# Side-chain swaps in a minibinder against Helicobacter RbfA

The target was the 30S ribosome-binding factor RbfA from Helicobacter, a protein that helps the small ribosomal subunit mature. Its binding site was a mostly helical surface with adjoining loops, rich in acidic side chains. The binder was a 69-residue miniprotein that met it with two helices.

Target sequence: MRDRTKILQARKEAFLLEIISGAMTNLDDDRLNTLEIIAVKCSKGKHDAKIFVNASDITKQEQTQILNAFNKAKHLLKEYVLSATSWYHSPNFTLVFDDSLQIQNRLDDIFKQIHAKDSKGN

Starting binder sequence: MTRAERVEELRRAFKSGMALKLSLLAQARAAEMNGAPREERERLAREVGEASEEVSVLRNQFRQALRAQ

In silico complex, binder last:
């Protein structure tokens, strides 16, 4: 019983990821339509959903600009979700910047520096 | 071709690649839900992976073009 609830939640979040990725790509704002959507996490009550975006190469200044643009475009996103589903209500969406890949890229860069002491190396 | 025209070309390519990826994702989800043959599900998974890599390349090219302006 509880395992089936987790499966249904995961399917819904995977579906939302697909729908939100399409919706964001279709926005006319390049600050929004180039975002890489990593995951969508929806509250159990379906009132709120967090859209996790890859922020590894997005500065804090750019994040502020993106957030401002997103807040202005929220209603278009909700309309797209309703048109792409048979739901009566769309969740309220919030962007969450995930820069964990930025930390990993820094470690990779340090590792490359150690390896690339001699540019002739393999 | 102008810089603006190149940006528009890359935007179109990126959006077209993304549309293909999303279509393949929807097909893969439907195949899984409908219990399609394993060979079909595996083919769709490979096509999704290939489309995802192409989208990643196109996104980076588009971003670079936007930042060069």
């Amino acid at each position: 019983m509880r395992d089936r609830t987790k499966i249904l939640q995961a399917r819904k979040e995977a579906f939302l990821l697909e729908i939100i990725s399409g919706a964001m790509t279709n926005l006319d704002d390049d600050r929004l339509n180039t975002l890489e959507i990593i995951a969508v996490k929806c509250s159990k009550g379906k009132h709120d959903a967090k859209i996790f975006v890859n922020a590894s190469d997005i500065t804090k200044q750019e994040q502020t600009q993106i957030l401002n643009a997103f807040n202005k475009a929220k209603h278009l996103l909700k309309e797209y979700v309703l048109s792409a589903t048979s739901w009566y209500h769309s969740p309220n969406f919030t962007l969450v910047f995930d820069d964990s890949l930025q930390i990993q890229n820094r470690l990779d860069d340090i590792f490359k520096q150690i390896h690339a002491k001699d540019s002739k190396g393999n | 071709m102008t810089r603006a025209e190149r940006v528009e070309e890359l935007r179109r390519a990126f959006k077209s690649g993304m549309a293909l990826k999303l279509s393949l994702l929807a097909q893969a989800r439907a195949a899984e839900m409908n219990g399609a043959p394993r060979e079909e599900r595996e083919r769709l998974a490979r096509e999704v992976g290939e489309a995802s890599e192409e989208v990643s390349v196109l996104r980076n090219q588009f971003r670079q073009a936007l930042r060069a302006q």

Nothing was tested at the bench, so all structures and effects on binding are a model's predictions.

On helix 1 of the starting binder, Arg11 and Arg29 formed salt bridges with target Asp30 and Glu18, respectively. Between them, Phe14 rested on target Thr34, Lys15 and Met18 on target Thr25, and Leu22 on target Ser21. On helix 2, Arg59 and Phe62 also met target Thr34, Leu66 lay against target Asp30, and Arg63 and Arg67 faced an acidic patch. Each round compared one swap with the parent, the best design up to that point.

## The end of helix 2

Round 1 tried R63K, and predicted binding was essentially unchanged. Binder Arg63 had formed a salt bridge with target Asp57, which lysine kept while also leaning on target Thr34. Elsewhere, binder Phe14 moved from target Thr34 to Thr25, and binder Leu22 left target Ser21. Either positive side chain seemed adequate here, and the parent kept its arginine.

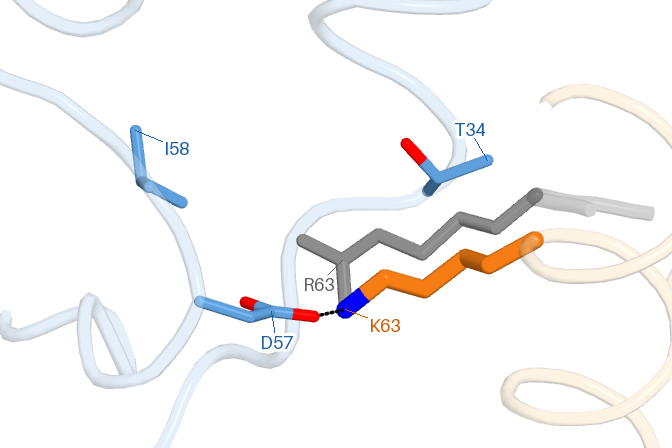
R63K beside target Thr34, Asp57 and Ile58, with the old side chain gray, the new one orange and the target's residues blue. Here and below, any dashes link polar atoms that lie close in one sampled model; only those that persist from model to model count as bonds in the text.

In round 2, L66M ranked far worse. Binder Leu66 had rested against target Asp30, whereas the methionine variant could not be placed reliably on the target. The shorter, branched leucine may have fitted better than a flexible chain, but there were no dependable new contacts to confirm this.

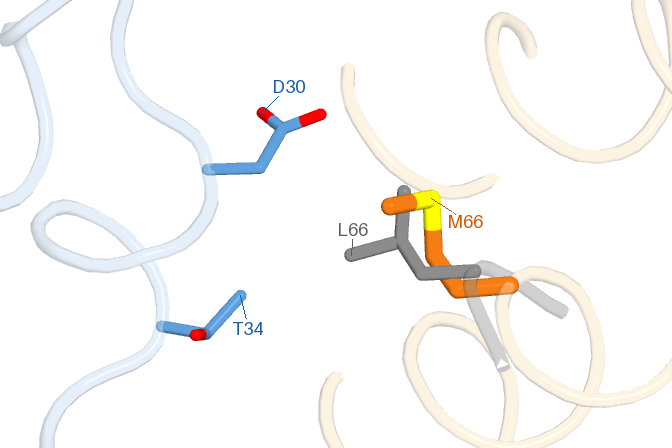
L66M near target Asp30 and Thr34, with the variant laid onto the earlier design's pose.

R67T, in round 3, reduced predicted binding. Binder Arg67 had made a hydrogen bond to the backbone of target Asp57 and a salt bridge with target Glu62. The variant's binding geometry was uncertain, but a short, neutral threonine would be unlikely to replace either interaction.

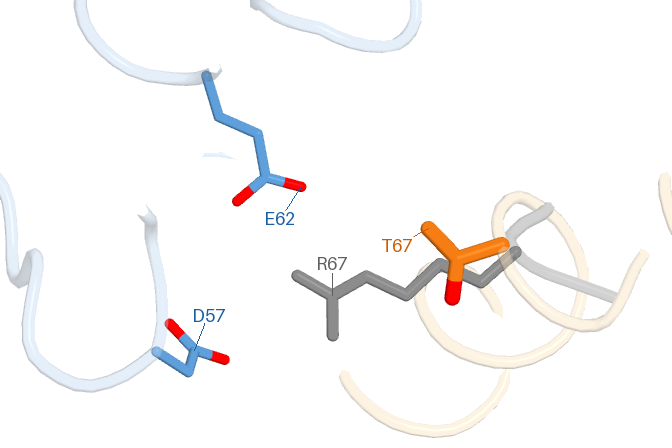
R67T with target Asp57 and Glu62.

Round 4 put R67L at the same position, and predicted affinity fell. Leucine only grazed target Glu62, and its side chain had no way to hydrogen-bond with the target backbone. Binder Arg63 picked up a salt bridge to that glutamate, apparently too little to make up for the loss.

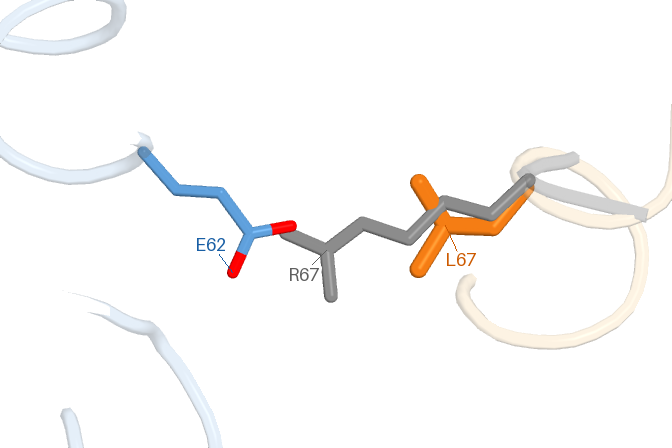
R67L near target Glu62, with the old binder laid onto the new pose.

The round 5 swap, R67H, was predicted to be very harmful. The arginine's links to target Asp57 and Glu62 gave way to a complex with no trustworthy arrangement. Histidine can donate hydrogen bonds but is shorter and mostly uncharged, which suggested that polarity alone was not enough. The starting design remained the parent.

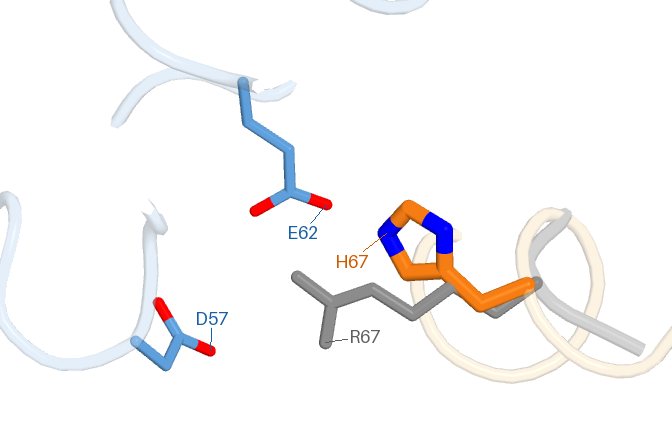
R67H near target Asp57 and Glu62, with the variant superimposed on the earlier design's pose.

## The flanks of the helix 1 contact face

In round 6, R29I ranked better. Binder Arg29 had lain against target Phe15 and paired with target Glu18. Isoleucine gave up the salt bridge and settled against target Ala14, Glu18 and Phe111. Nearby, binder Leu25 gained contact with target Glu18 and Leu107, and binder Glu32 with target Phe111.

A compact nonpolar side chain probably suited the alanine, the aromatic ring and the carbon stem of the glutamate, and the broader packing seemed to outweigh the lost charge pair. R29I was carried forward in the new parent.

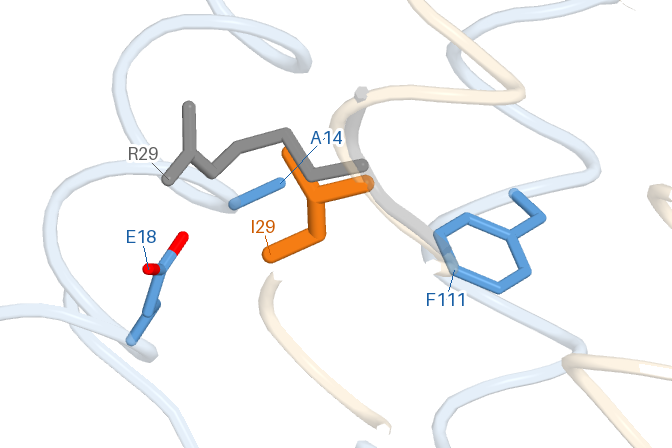
R29I among target Ala14, Glu18 and Phe111, with the old binder laid onto the new pose.

With K15L in round 7, predicted affinity fell sharply. In this parent, binder Lys15 lay against target Asn33, and the leucine variant had no reliable placement. Lysine's long stem and charged tip may have matched this polar part of the target in a way that a branched hydrocarbon could not.

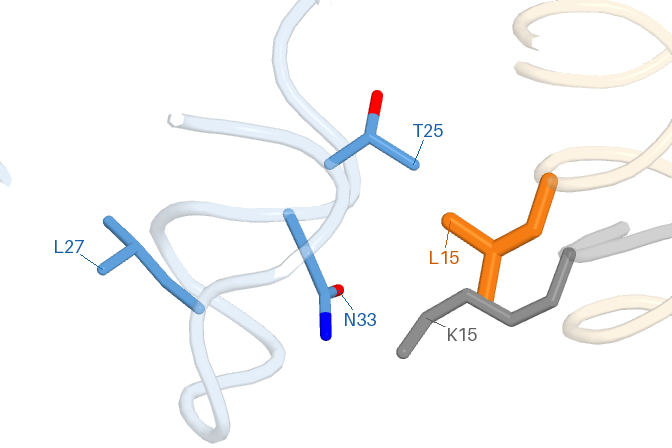
K15L with target Thr25, Leu27 and Asn33.

## Along helix 2

Round 8 tested F62N, which was predicted to be harmful. Asparagine touched target Thr34, as binder Phe62 had, but the binder shifted on the target. Binder Arg11 traded its salt bridge with target Asp30 for contact with Thr34, and binder Lys15 and Met18 left target Asn33 and Thr25. Binder Phe14 did gain target Leu35 and Glu36. The large ring at position 62 may have acted as a spacer that kept its neighbors in register.

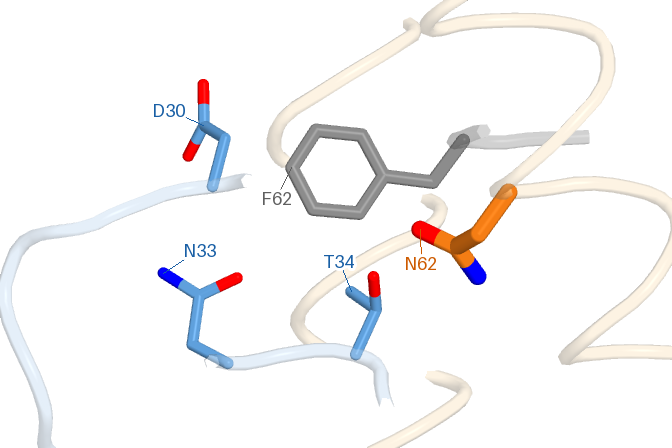
F62N beside target Asp30, Asn33 and Thr34.

R67T returned in round 9, now on the Ile29 parent, and ranked far worse. The bonds to target Asp57 and Glu62 disappeared, and threonine found no consistent partner. Helix 1 contacts changed too: binder Lys21 gained a salt bridge with target Glu36, while binder Lys15, Met18 and Leu25 lost target Asn33, Thr25 and Glu18, respectively. A setback on both parents supported the view that Arg67 anchored this end of the binder.

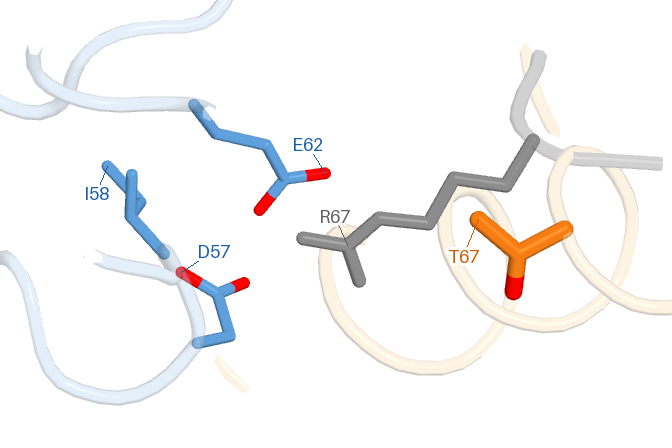
R67T with target Asp57, Ile58 and Glu62.

Predicted binding was greatly reduced by R41L in round 10. Binder Arg41, early in helix 2, had rested on target His115, whereas leucine only brushed target Phe111 and His115. The binder moved, and the lost contacts included binder Ile29 with target Phe111 and binder Leu25 with target Glu18. Arginine's reach and polar tip may have helped hold the target helix beside this packing.

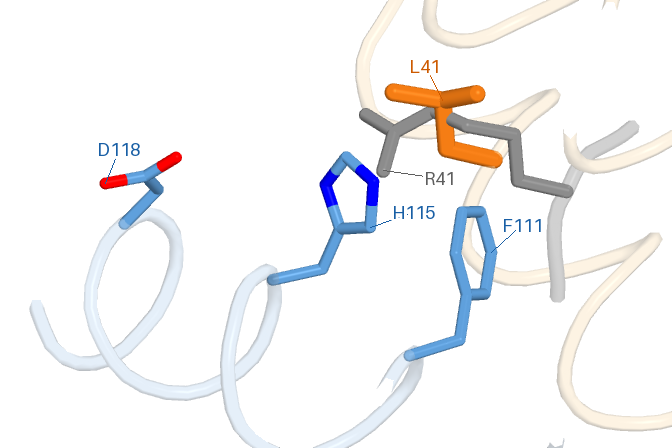
R41L near target Phe111, His115 and Asp118.

## The nonpolar side chains of both helices

In round 11, L22F ranked far worse. Both side chains at this helix 1 position touched target Ser21, so the ring brought no new partner. Further along, binder Leu25 lost target Leu107 and binder Ile29 lost target Phe111. The extra bulk plausibly wedged the surfaces apart where small target residues had allowed a close approach.

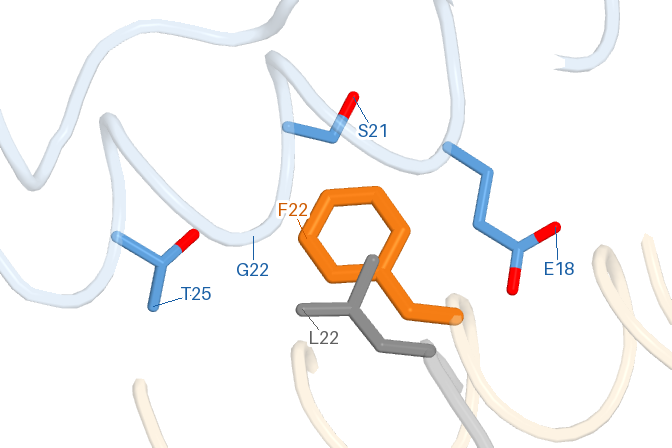
L22F facing target Glu18, Ser21, Gly22 and Thr25.

Round 12 introduced L25Y, and predicted affinity dropped steeply. Binder Leu25 had sat against target Glu18 and Leu107, but the tyrosine variant gave no convincing bound structure. A rigid ring with a hydroxyl may have been too large or too polar for the space between the target's helices.

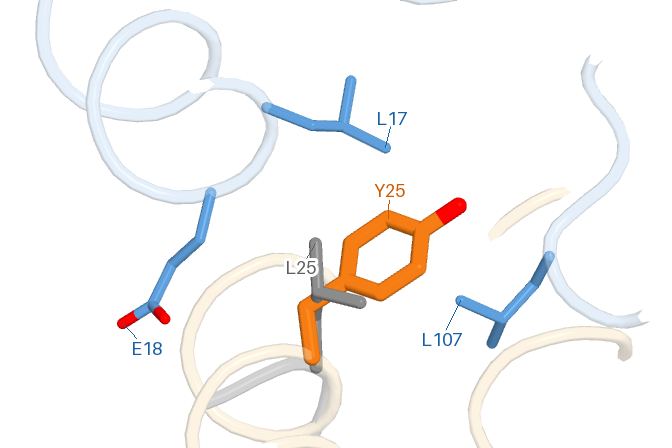
L25Y near target Leu17, Glu18 and Leu107, with the variant laid onto the earlier design's pose.

F62M ranked worse in round 13. Methionine kept this helix 2 position in touch with target Thr34, yet the binder shifted. Its Lys21 and Val55 reached target Glu36 and its Glu32 reached target Ile114, while its Lys15, Met18 and Leu25 parted from target Asn33, Thr25 and Glu18. Since polar and nonpolar replacements both disturbed the pose, phenylalanine's shape probably mattered beyond its hydrophobicity.

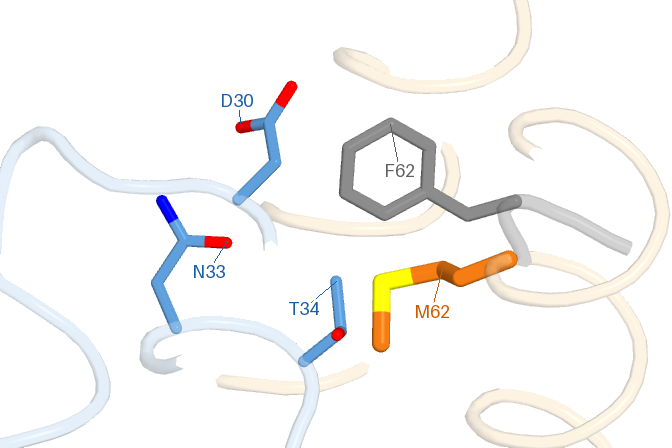
F62M beside target Asp30, Asn33 and Thr34.

Round 14 tried L25M, and predicted binding improved. Methionine retained the leucine's contacts with target Glu18 and Leu107 and added target Leu17. Binder Ile29 also reached target Leu107, and at the far end binder Arg67 gained a salt bridge with target Asp57. A longer, flexible nonpolar chain could apparently extend between the target's helices without the bulk of tyrosine. L25M joined R29I in the parent.

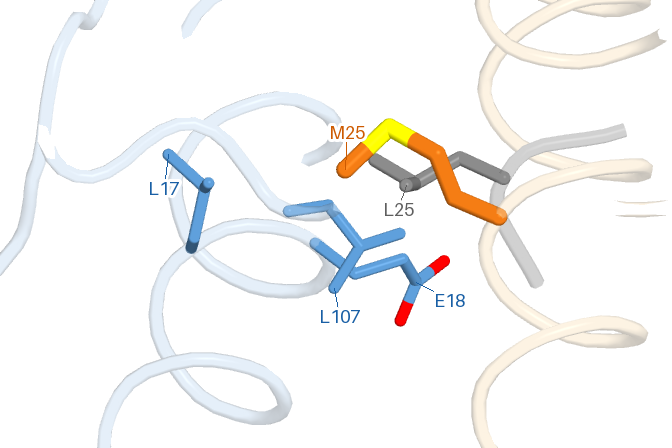
L25M among target Leu17, Glu18 and Leu107.

## Helix 1 from the target's loops to its helices

F14W, in round 15, was predicted to be strongly harmful. Binder Phe14 had rested on target Thr34, and tryptophan spread onto target Thr25 and Asn33 as well. Binder Lys15 lost its packing against those same residues, and binder Leu66 left target Asp30. The larger ring seemed to win its contacts at its neighbors' expense.

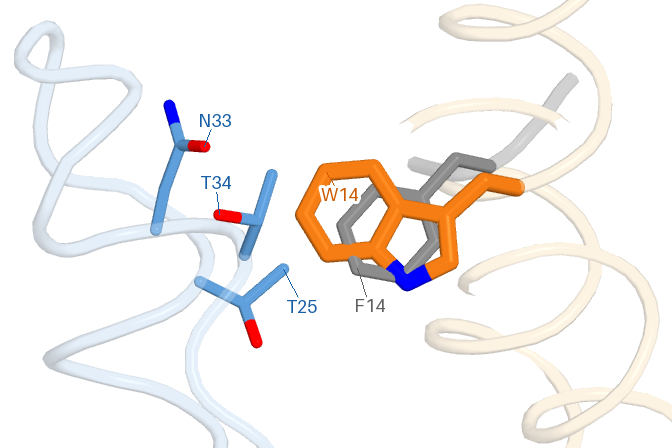
F14W with target Thr25, Asn33 and Thr34.

In round 16, K15R greatly reduced predicted binding. In this parent, binder Lys15 lay against target Thr25 and Asn33 and hydrogen-bonded to the Thr25 backbone. Arginine kept only the packing on that threonine. The pose changed, bringing binder Glu32 onto target Ile114 and drawing binder Ile29 off target Leu107. Positive charge alone was evidently insufficient, perhaps because the broad guanidinium group could not sit where lysine's small amine had.

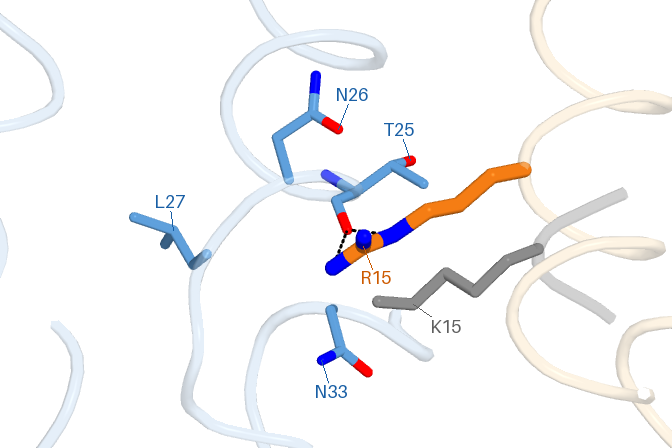
K15R near target Thr25, Asn26, Leu27 and Asn33.

Round 17 tested M25V, which ranked far worse. Binder Met25 had spanned target Leu17, Glu18 and Leu107, whereas valine made no lasting contact with the target. Binder Lys15 lost its backbone hydrogen bond and its contact with target Asn33, and binder Leu22 left target Gly22, although binder Arg63 gained a hydrogen bond to target Thr34. Valine was probably too short, and its branching next to the backbone is also less favorable in a helix.

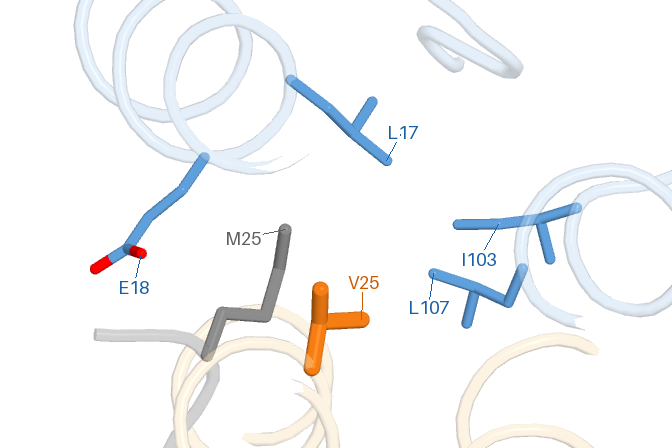
M25V with target Leu17, Glu18, Ile103 and Leu107.

## The whole interface

The best design overall carried R29I and L25M. It ranked far better than the start, and its interface was predicted with confidence.

Final binder sequence: MTRAERVEELRRAFKSGMALKLSLMAQAIAAEMNGAPREERERLAREVGEASEEVSVLRNQFRQALRAQ

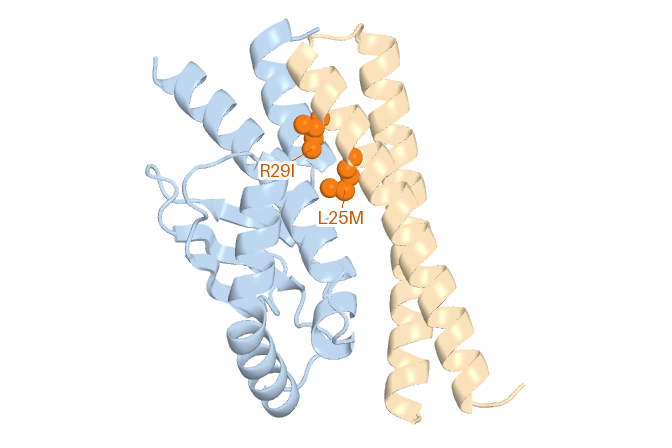
The final complex, with the target pale blue, the binder pale orange and the changed side chains, binder Met25 and Ile29, as orange spheres.

The predictions favored a binder that laid well-sized nonpolar side chains across target Ala14, Leu17, Glu18, Leu107 and Phe111. That meant a long, flexible methionine at binder position 25 and a compact isoleucine at 29, with leucine at 22 over the small target residues Ser21 and Gly22. Around target Thr34, they favored phenylalanine at binder positions 14 and 62, with Leu66 against target Asp30.

Long, basic side chains were preferred around this packing: binder Lys15 at target Thr25 and Asn33, binder Arg41 at target His115, and binder Arg67 at target Asp57 and Glu62. Binder position 63 accepted arginine or lysine. Binder Arg11 and Arg59 also made polar contacts but were never varied.

The changes to avoid, by these predictions, were removing the basic side chains at binder positions 15, 41 or 67, adding aromatic bulk at 14, 22 or 25, shortening 25, and giving up the ring at 62. Even the conservative swaps K15R and L66M were strongly disfavored, suggesting that this target asks for a particular side-chain shape as well as matching charge or hydrophobicity.